# Fitting a nanobody to a DUF2442 protein

How does a binder cover a patch of small, greasy side chains when polar and charged groups sit right beside it? Burying hydrocarbon is usually favorable, but stripping water from a polar group costs energy unless a new partner takes its place. That is the problem at this site on a bacterial DUF2442 domain-containing protein. All structures and binding outcomes here are computed, and none is measured in the lab.

Target sequence: MKPHHHVSDLKFENDFLIVTIDGETKRYALKEISPILLNAPTAARNIFDISPSGYGIHWPVLDEDISIDGLLGIRHAPHRKKESALSNRLAQ

Starting nanobody: QVQLVETGGGLVQPGGSLRLSCTASGFTFSYAIMTWYRQAPGKQRELVAVIVIRDGITNYTDSVRGRFTISRDNTKNMVYLQMNSLKPEDTAVYYCNVVGNKSWGQGTQVTVSS

Co-folded model of the target and the binder:
Amino acid sequence: MKPHHHVSDLKFENDFLIVTIDGETKRYALKEISPILLNAPTAARNIFDISPSGYGIHWPVLDEDISIDGLLGIRHAPHRKKESALSNRLAQ
Amino acid sequence: QVQLVETGGGLVQPGGSLRLSCTASGFTFSYAIMTWYRQAPGKQRELVAVIVIRDGITNYTDSVRGRFTISRDNTKNMVYLQMNSLKPEDTAVYYCNVVGNKSWGQGTQVTVSS
């Protein structure tokens, strides 16, 4: 487990989330990770914040969060906060 | 108390243009994410455009991309929707909102018809 992840190049293709985490490009089916994102309009999907700590991704229009450790399958004690990462916002 | 007032709707011919305005109050505008939605008769309200006020980053639903432009004026706490190349399927009541707010203003009617 890392206390901090480098997250970049987030995009959506064919109902998959594509993202680079710690230098490795990962592909996640939206139906498995977020039905909210699966059913969301493109404009809402493309406005997101990546936490500066590399802890998670937040979609403010949808009020949806995905943790990076959750994507990687790393388990932690249950504790969750929303964070703003305005400097990393990407519109595609 | 969030207040949203939409203006600028009207009747236009196909291919025409309109500019909608949204006056917003009751929240810190510079931190807001502002939206335009529309609702045609018998249909669900749908997202049209989004703007992040601090950064000016925008996004659009596919059906309006290249024709509609969302913008803001931070000094007046206003958001605009410039609608060009209008089509009959753009006919709807248009609403602005701020992310996180569940209440809606009156909206402004846009009718595209010959």

Numbering is sequential along each chain, not by an antibody scheme. At the start, the nanobody's framework residue Leu47 rests on target Pro41, Ala43 and Ala44. Its binding loops, CDR1, CDR2 and CDR3, together meet target Ala43, Asn46, Ile47, Pro60 and Val61. Each trial applies changes chosen by a script to the running best.

1. V50W replaces a CDR2 valine that rests against target Ile47 and Val61. The variant ranks far lower than the start. It has no reliable modelled position on the target, perhaps because tryptophan's double ring cannot fit where valine sits.

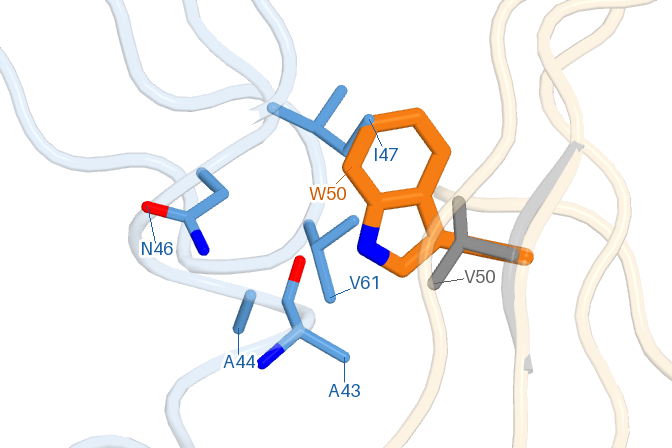
V50W is overlaid on the earlier pose, with the old side chain gray, the new one orange, and target residues including Ile47 and Val61 blue. The close-ups each come from a single predicted structure, whose polar contacts are dashed; the text counts only contacts that most of the models share.

2. V50S, V52G and I57T alter CDR2, where Val50 meets target Ile47 and Val61, Val52 leans on that same isoleucine, and Ile57 grazes it. Together they are predicted to be very harmful. No dependable complex emerges. Losing so much hydrocarbon is a plausible cause, though no single change can be blamed.

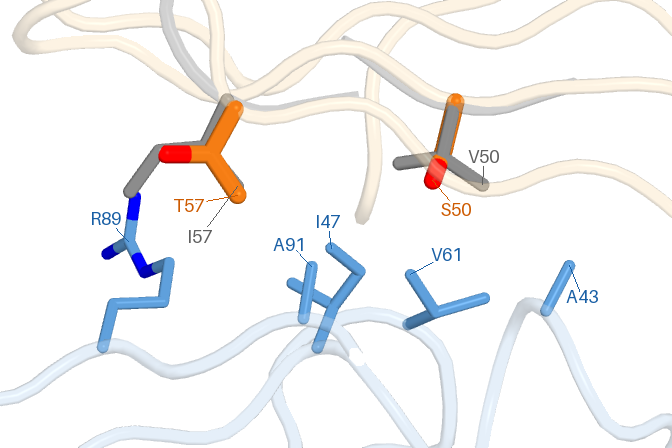
V50S and I57T are overlaid on the earlier pose near target Ala43, Ile47 and Val61.

3. I57R changes the CDR2 isoleucine that only brushes target Ile47. It comes out far ahead in the prediction and becomes the running best. Arg57 forms a salt bridge with target Asp49 and a hydrogen bond to the backbone of target Phe48. The gain likely comes from giving a nearly idle position specific polar partners on this loop.

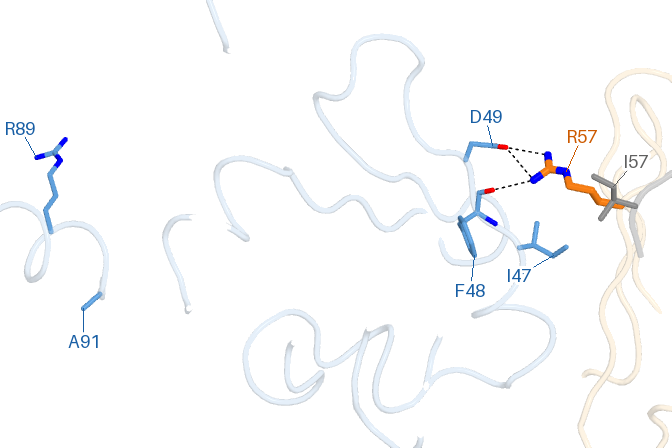
I57R is shown with target Ile47, Phe48 and Asp49.

4. N59Q lengthens a CDR2 asparagine that, in the running best, lies against target Ala43, Asn46 and Ile47 and hydrogen-bonds to Asn46. The change is predicted to be harmless, but brings no gain and is not kept. Gln59 retains those neighbors without the hydrogen bond, and binder Val50 loses touch with target Ala43. Neither interaction seems essential.

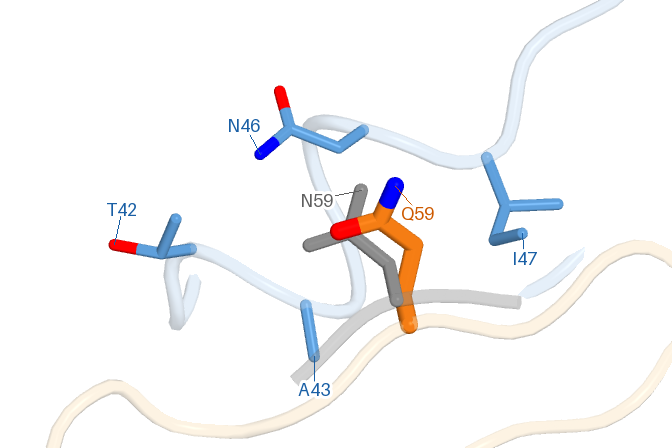
N59Q is shown beside target Ala43, Asn46 and Ile47.

5. N59V puts a branched hydrocarbon in place of the same asparagine, the hydrogen-bond partner of target Asn46. This design ranks far lower. Val59 keeps the same neighbors without the bond, while binder Val50 loses both target Ala43 and Ile47. Since glutamine also gives up the bond, the likelier trouble is valine's shape or lack of polarity disturbing the local fit.

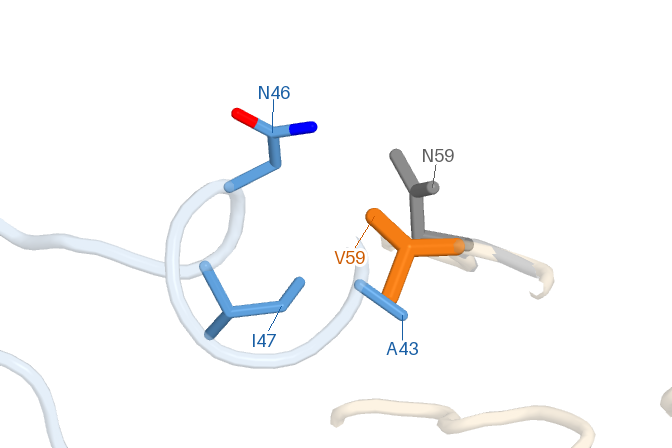
N59V is shown near target Ala43, Asn46 and Ile47, with the old binder overlaid on the new pose.

6. R57K exchanges the arginine that engages target Phe48 and Asp49 for another positive residue. The prediction puts it far behind. Lys57 lies against target Ile47 and makes neither polar link. Charge alone appears insufficient, and arginine's reach and flat array of hydrogen-bond donors probably matter.

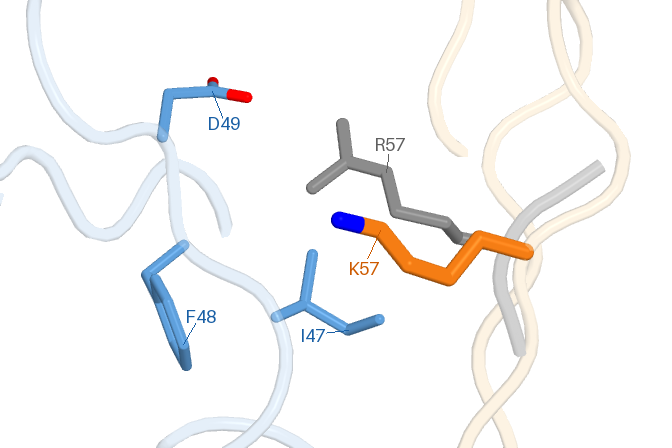
R57K is shown with target Ile47, Phe48 and Asp49.

7. V50W and V99A enlarge the CDR2 valine now on target Ala43 and Ile47 and trim the CDR3 valine on target Val61. The pair ranks far lower. Its placement on the target is uncertain, as in trial 1, so the tryptophan could be enough to explain the result.

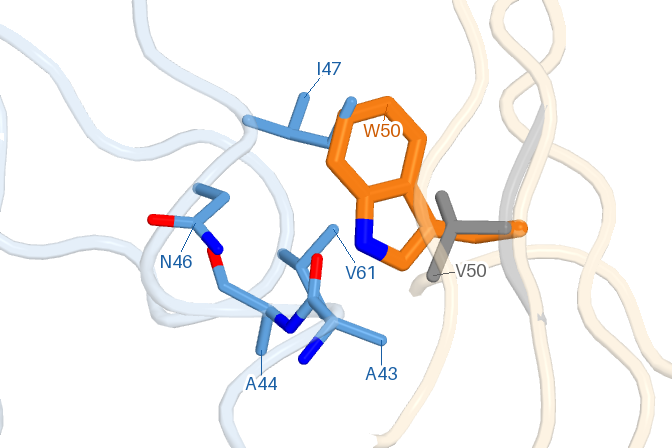
V50W is overlaid on the earlier pose among target Ala43, Ala44, Ile47 and Val61.

8. V99E introduces an acid where CDR3 meets target Val61. It is predicted to be strongly harmful. Glu99 still touches that valine, so the contacts alone do not explain the drop. One possibility is the cost of holding a carboxylate against a nonpolar surface.

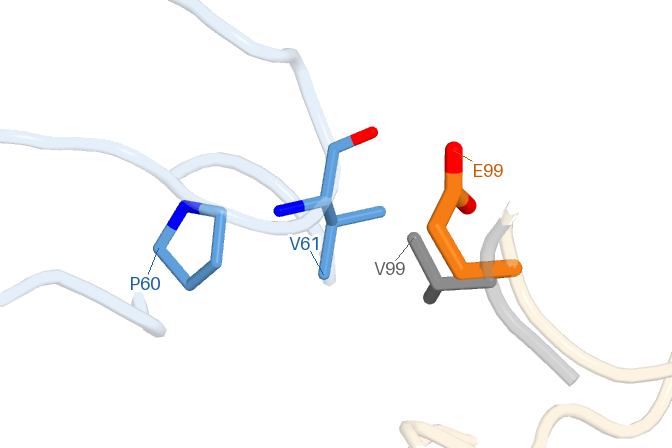
V99E is shown beside target Pro60 and Val61.

9. T58I replaces a CDR2 threonine that only skims target Ile47. The design ranks about level and is set aside. Ile58 is just as peripheral, which may explain the tolerance. Elsewhere, binder Val50 reaches target Val61 and binder Asp62 hydrogen-bonds to target Thr42, with no evident net benefit.

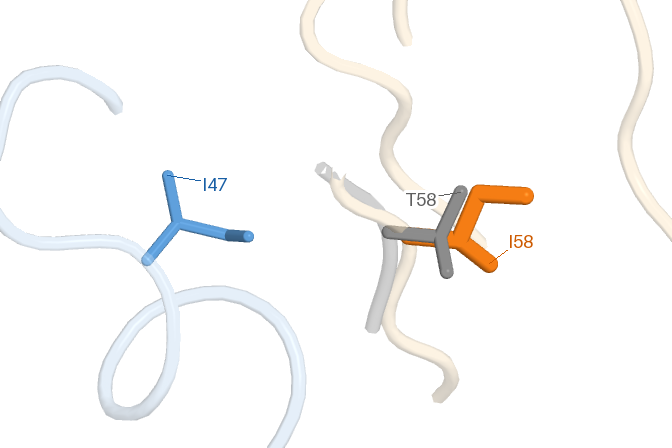
T58I is shown with target Ile47.

10. I33T, T58H and V99T change CDR1 Ile33 on target Pro60, CDR2 Thr58 at the fringe of target Ile47, and CDR3 Val99 on target Val61. The combination comes out roughly even, and the running best stays. Both new threonines touch target Pro60, binder Thr99 and Val50 meet target Val61, and His58 remains marginal. Threonine branches like the residues it replaces, which may preserve the fit.

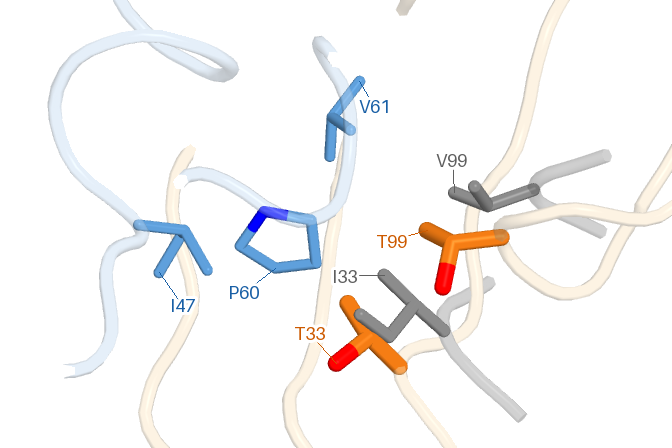
V99T and I33T are shown with target Ile47, Pro60 and Val61.

11. N59L swaps the amide lying against target Ala43, Asn46 and Ile47 for a hydrocarbon of similar size. The variant falls far behind in the prediction, with no trustworthy bound arrangement. Taken with valine and glutamine, it suggests that this position prefers a polar amide.

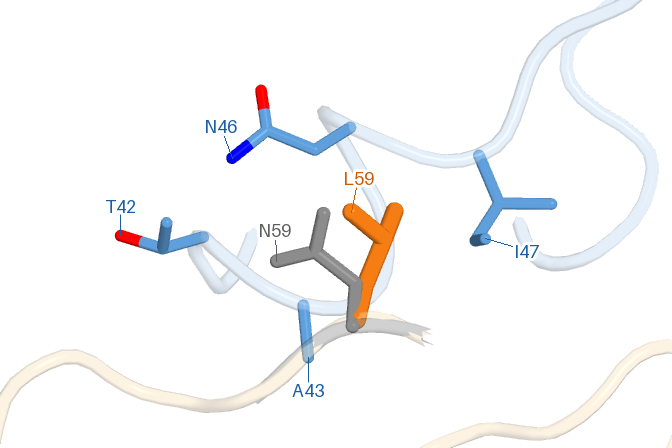
N59L is overlaid on the earlier pose near target Ala43, Asn46 and Ile47.

12. I33M, V52P and V99K replace the residues touching target Pro60, Ile47 and Val61, respectively. The set is predicted to be very harmful. The binder cannot be placed reliably. Proline might distort CDR2, or lysine might sit poorly on the nonpolar patch, but the three effects cannot be separated.

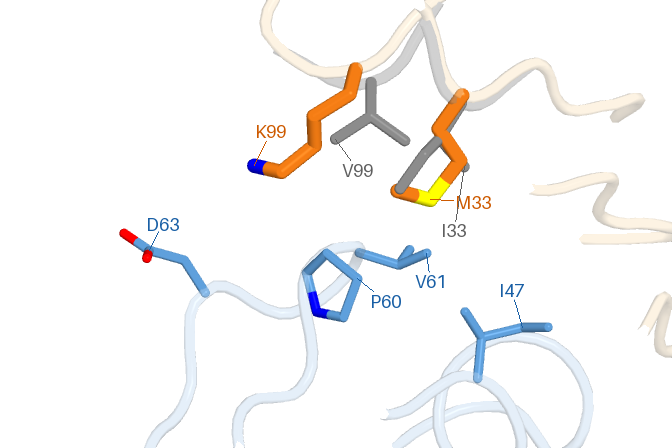
V99K and I33M are overlaid on the earlier pose near target Pro60, Val61 and Asp63.

13. R57T replaces the arginine linked to target Phe48 and Asp49, while G100R changes a CDR3 glycine with no consistent target contact. The result ranks far lower. Arg100 forms a salt bridge with target Asp63, but Thr57 merely grazes target Ile47. The new ion pair apparently cannot make up for the links lost at position 57.

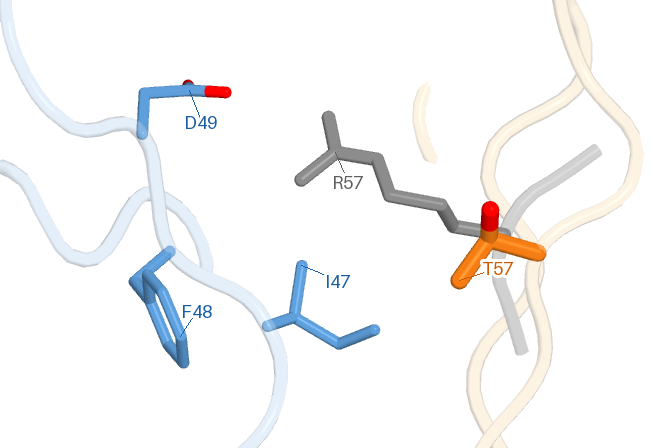
R57T is shown with target Ile47, Phe48 and Asp49.

14. V50I, N59Q and G100K change the valine on target Ala43 and Ile47, the asparagine bonded to target Asn46, and the unengaged CDR3 glycine. This design comes out ahead in the prediction, and all three join Arg57 in the running best. Ile50 spans target Ala43, Ala44, Ile47 and Val61, although binder Leu47 loses both alanines. Gln59 keeps its neighbors without the hydrogen bond, and Lys100 just reaches target Asp63. Fuller packing by isoleucine is a plausible reason, but the credit belongs to the set.

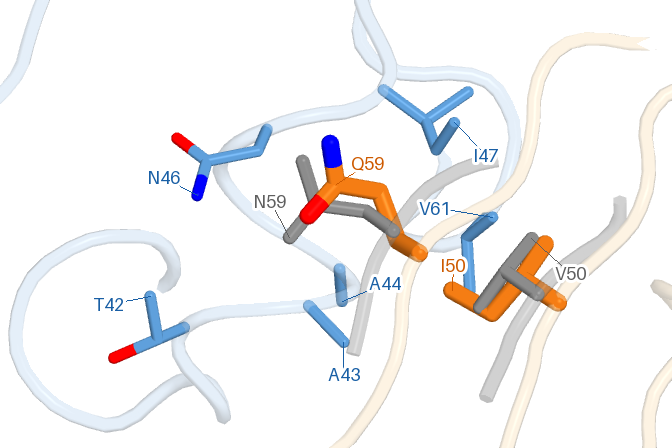
N59Q and V50I are shown among target Ala43, Ala44, Asn46, Ile47 and Val61.

15. I50Y and V52I enlarge two CDR2 residues on target Ile47, the first of which also meets target Ala43, Ala44 and Val61. The pair ranks far lower and yields no convincing complex. This echoes the tryptophan trials and suggests too little room for a large ring at position 50, though Ile52 may contribute.

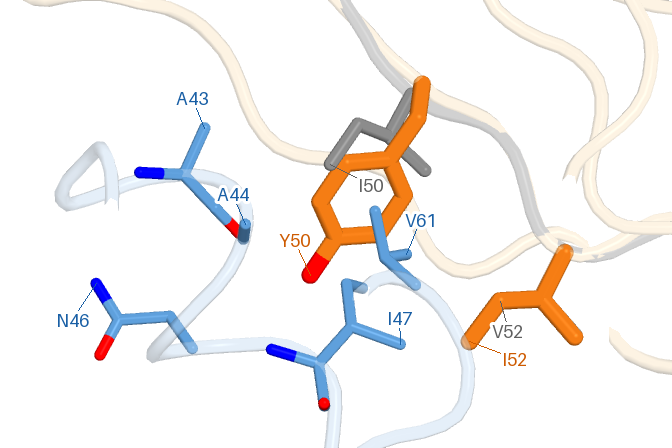
I50Y and V52I are overlaid on the earlier pose near target Ala43, Ala44, Ile47 and Val61.

16. I33V shortens the CDR1 residue now on target Pro60 and Val61, and R57Y replaces the partner of target Phe48 and Asp49. The prediction leaves this variant far behind. Val33 hardly reaches its neighbors, and Tyr57 rests on target Ile47 without either polar link. Losing arginine is the likelier cause, given trial 6.

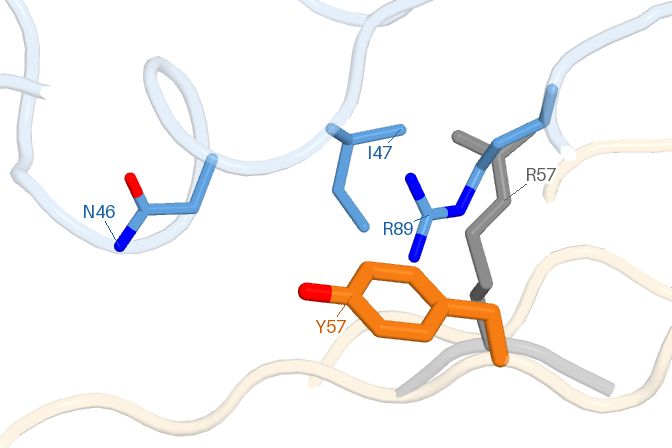
R57Y is shown with target Asn46, Ile47 and Arg89, with the old binder overlaid on the new pose.

17. I33V and V99P change the isoleucine on target Pro60 and Val61 and the CDR3 valine on target Val61. The pair is predicted to be helpful and enters the running best. Val33 touches target Pro60, while Pro99 covers both target residues. Binder Thr35 also gains target Val61, and binder Leu47 regains target Ala44. The compact side chains may let the surfaces settle closer, though neither change is tested alone.

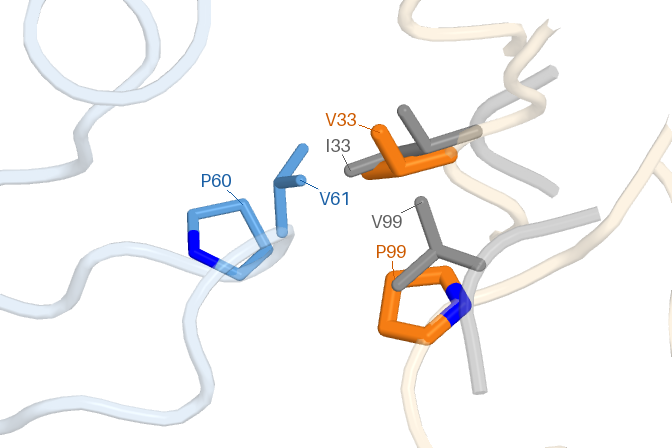
V99P and I33V are shown with target Pro60 and Val61.

18. P99E replaces the proline lying across target Pro60 and Val61. It ranks lower and is not kept. Glu99 holds on to target Pro60 but loses Val61. As in trial 8, a charged side chain seems a poor match for this nonpolar loop.

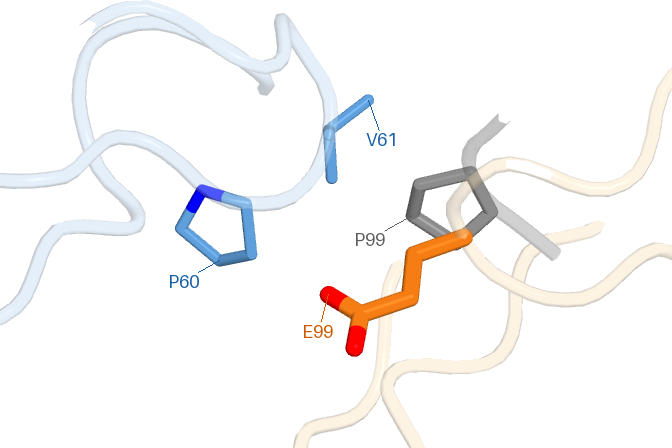
P99E is shown beside target Pro60 and Val61.

The best design overall comes from trial 17. It carries I33V, V50I, I57R, N59Q, V99P and G100K, ranks far higher than the start, and has a confidently predicted interface in which binder Lys100 now forms a salt bridge with target Asp63.

Final nanobody: QVQLVETGGGLVQPGGSLRLSCTASGFTFSYAVMTWYRQAPGKQRELVAIIVIRDGRTQYTDSVRGRFTISRDNTKNMVYLQMNSLKPEDTAVYYCNVPKNKSWGQGTQVTVSS

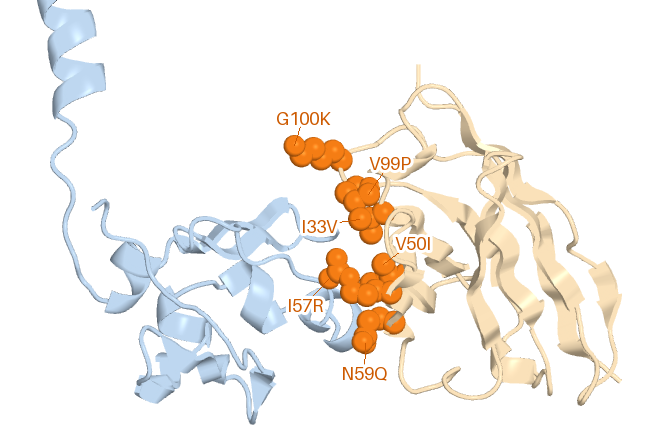
The final complex is shown with the target pale blue, the binder pale orange, and side chains that differ from the start as orange spheres.

Against this target, the predictions favor a compact nonpolar center with polar partners around it. Binder positions 50 and 52 cover target Ile47 with aliphatic side chains, isoleucine or valine at 50 and valine at 52, while binder Leu47 rests on target Pro41 and Ala44. Target Pro60 and Val61 suit small, uncharged residues at binder positions 33 and 99. Valine with proline is the best pairing tried there, supported by binder Thr35.

The clearest single preference is arginine at binder position 57, which reaches both target Asp49 and the Phe48 backbone. Position 59 favors an amide, either asparagine or glutamine. A positive residue at 100 can pair with target Asp63, though its own benefit is never isolated. The predictions argue against replacing Arg57, even with lysine, and against large aromatic rings at 50, stripping hydrocarbon from CDR2, valine or leucine at 59, and charge at 99.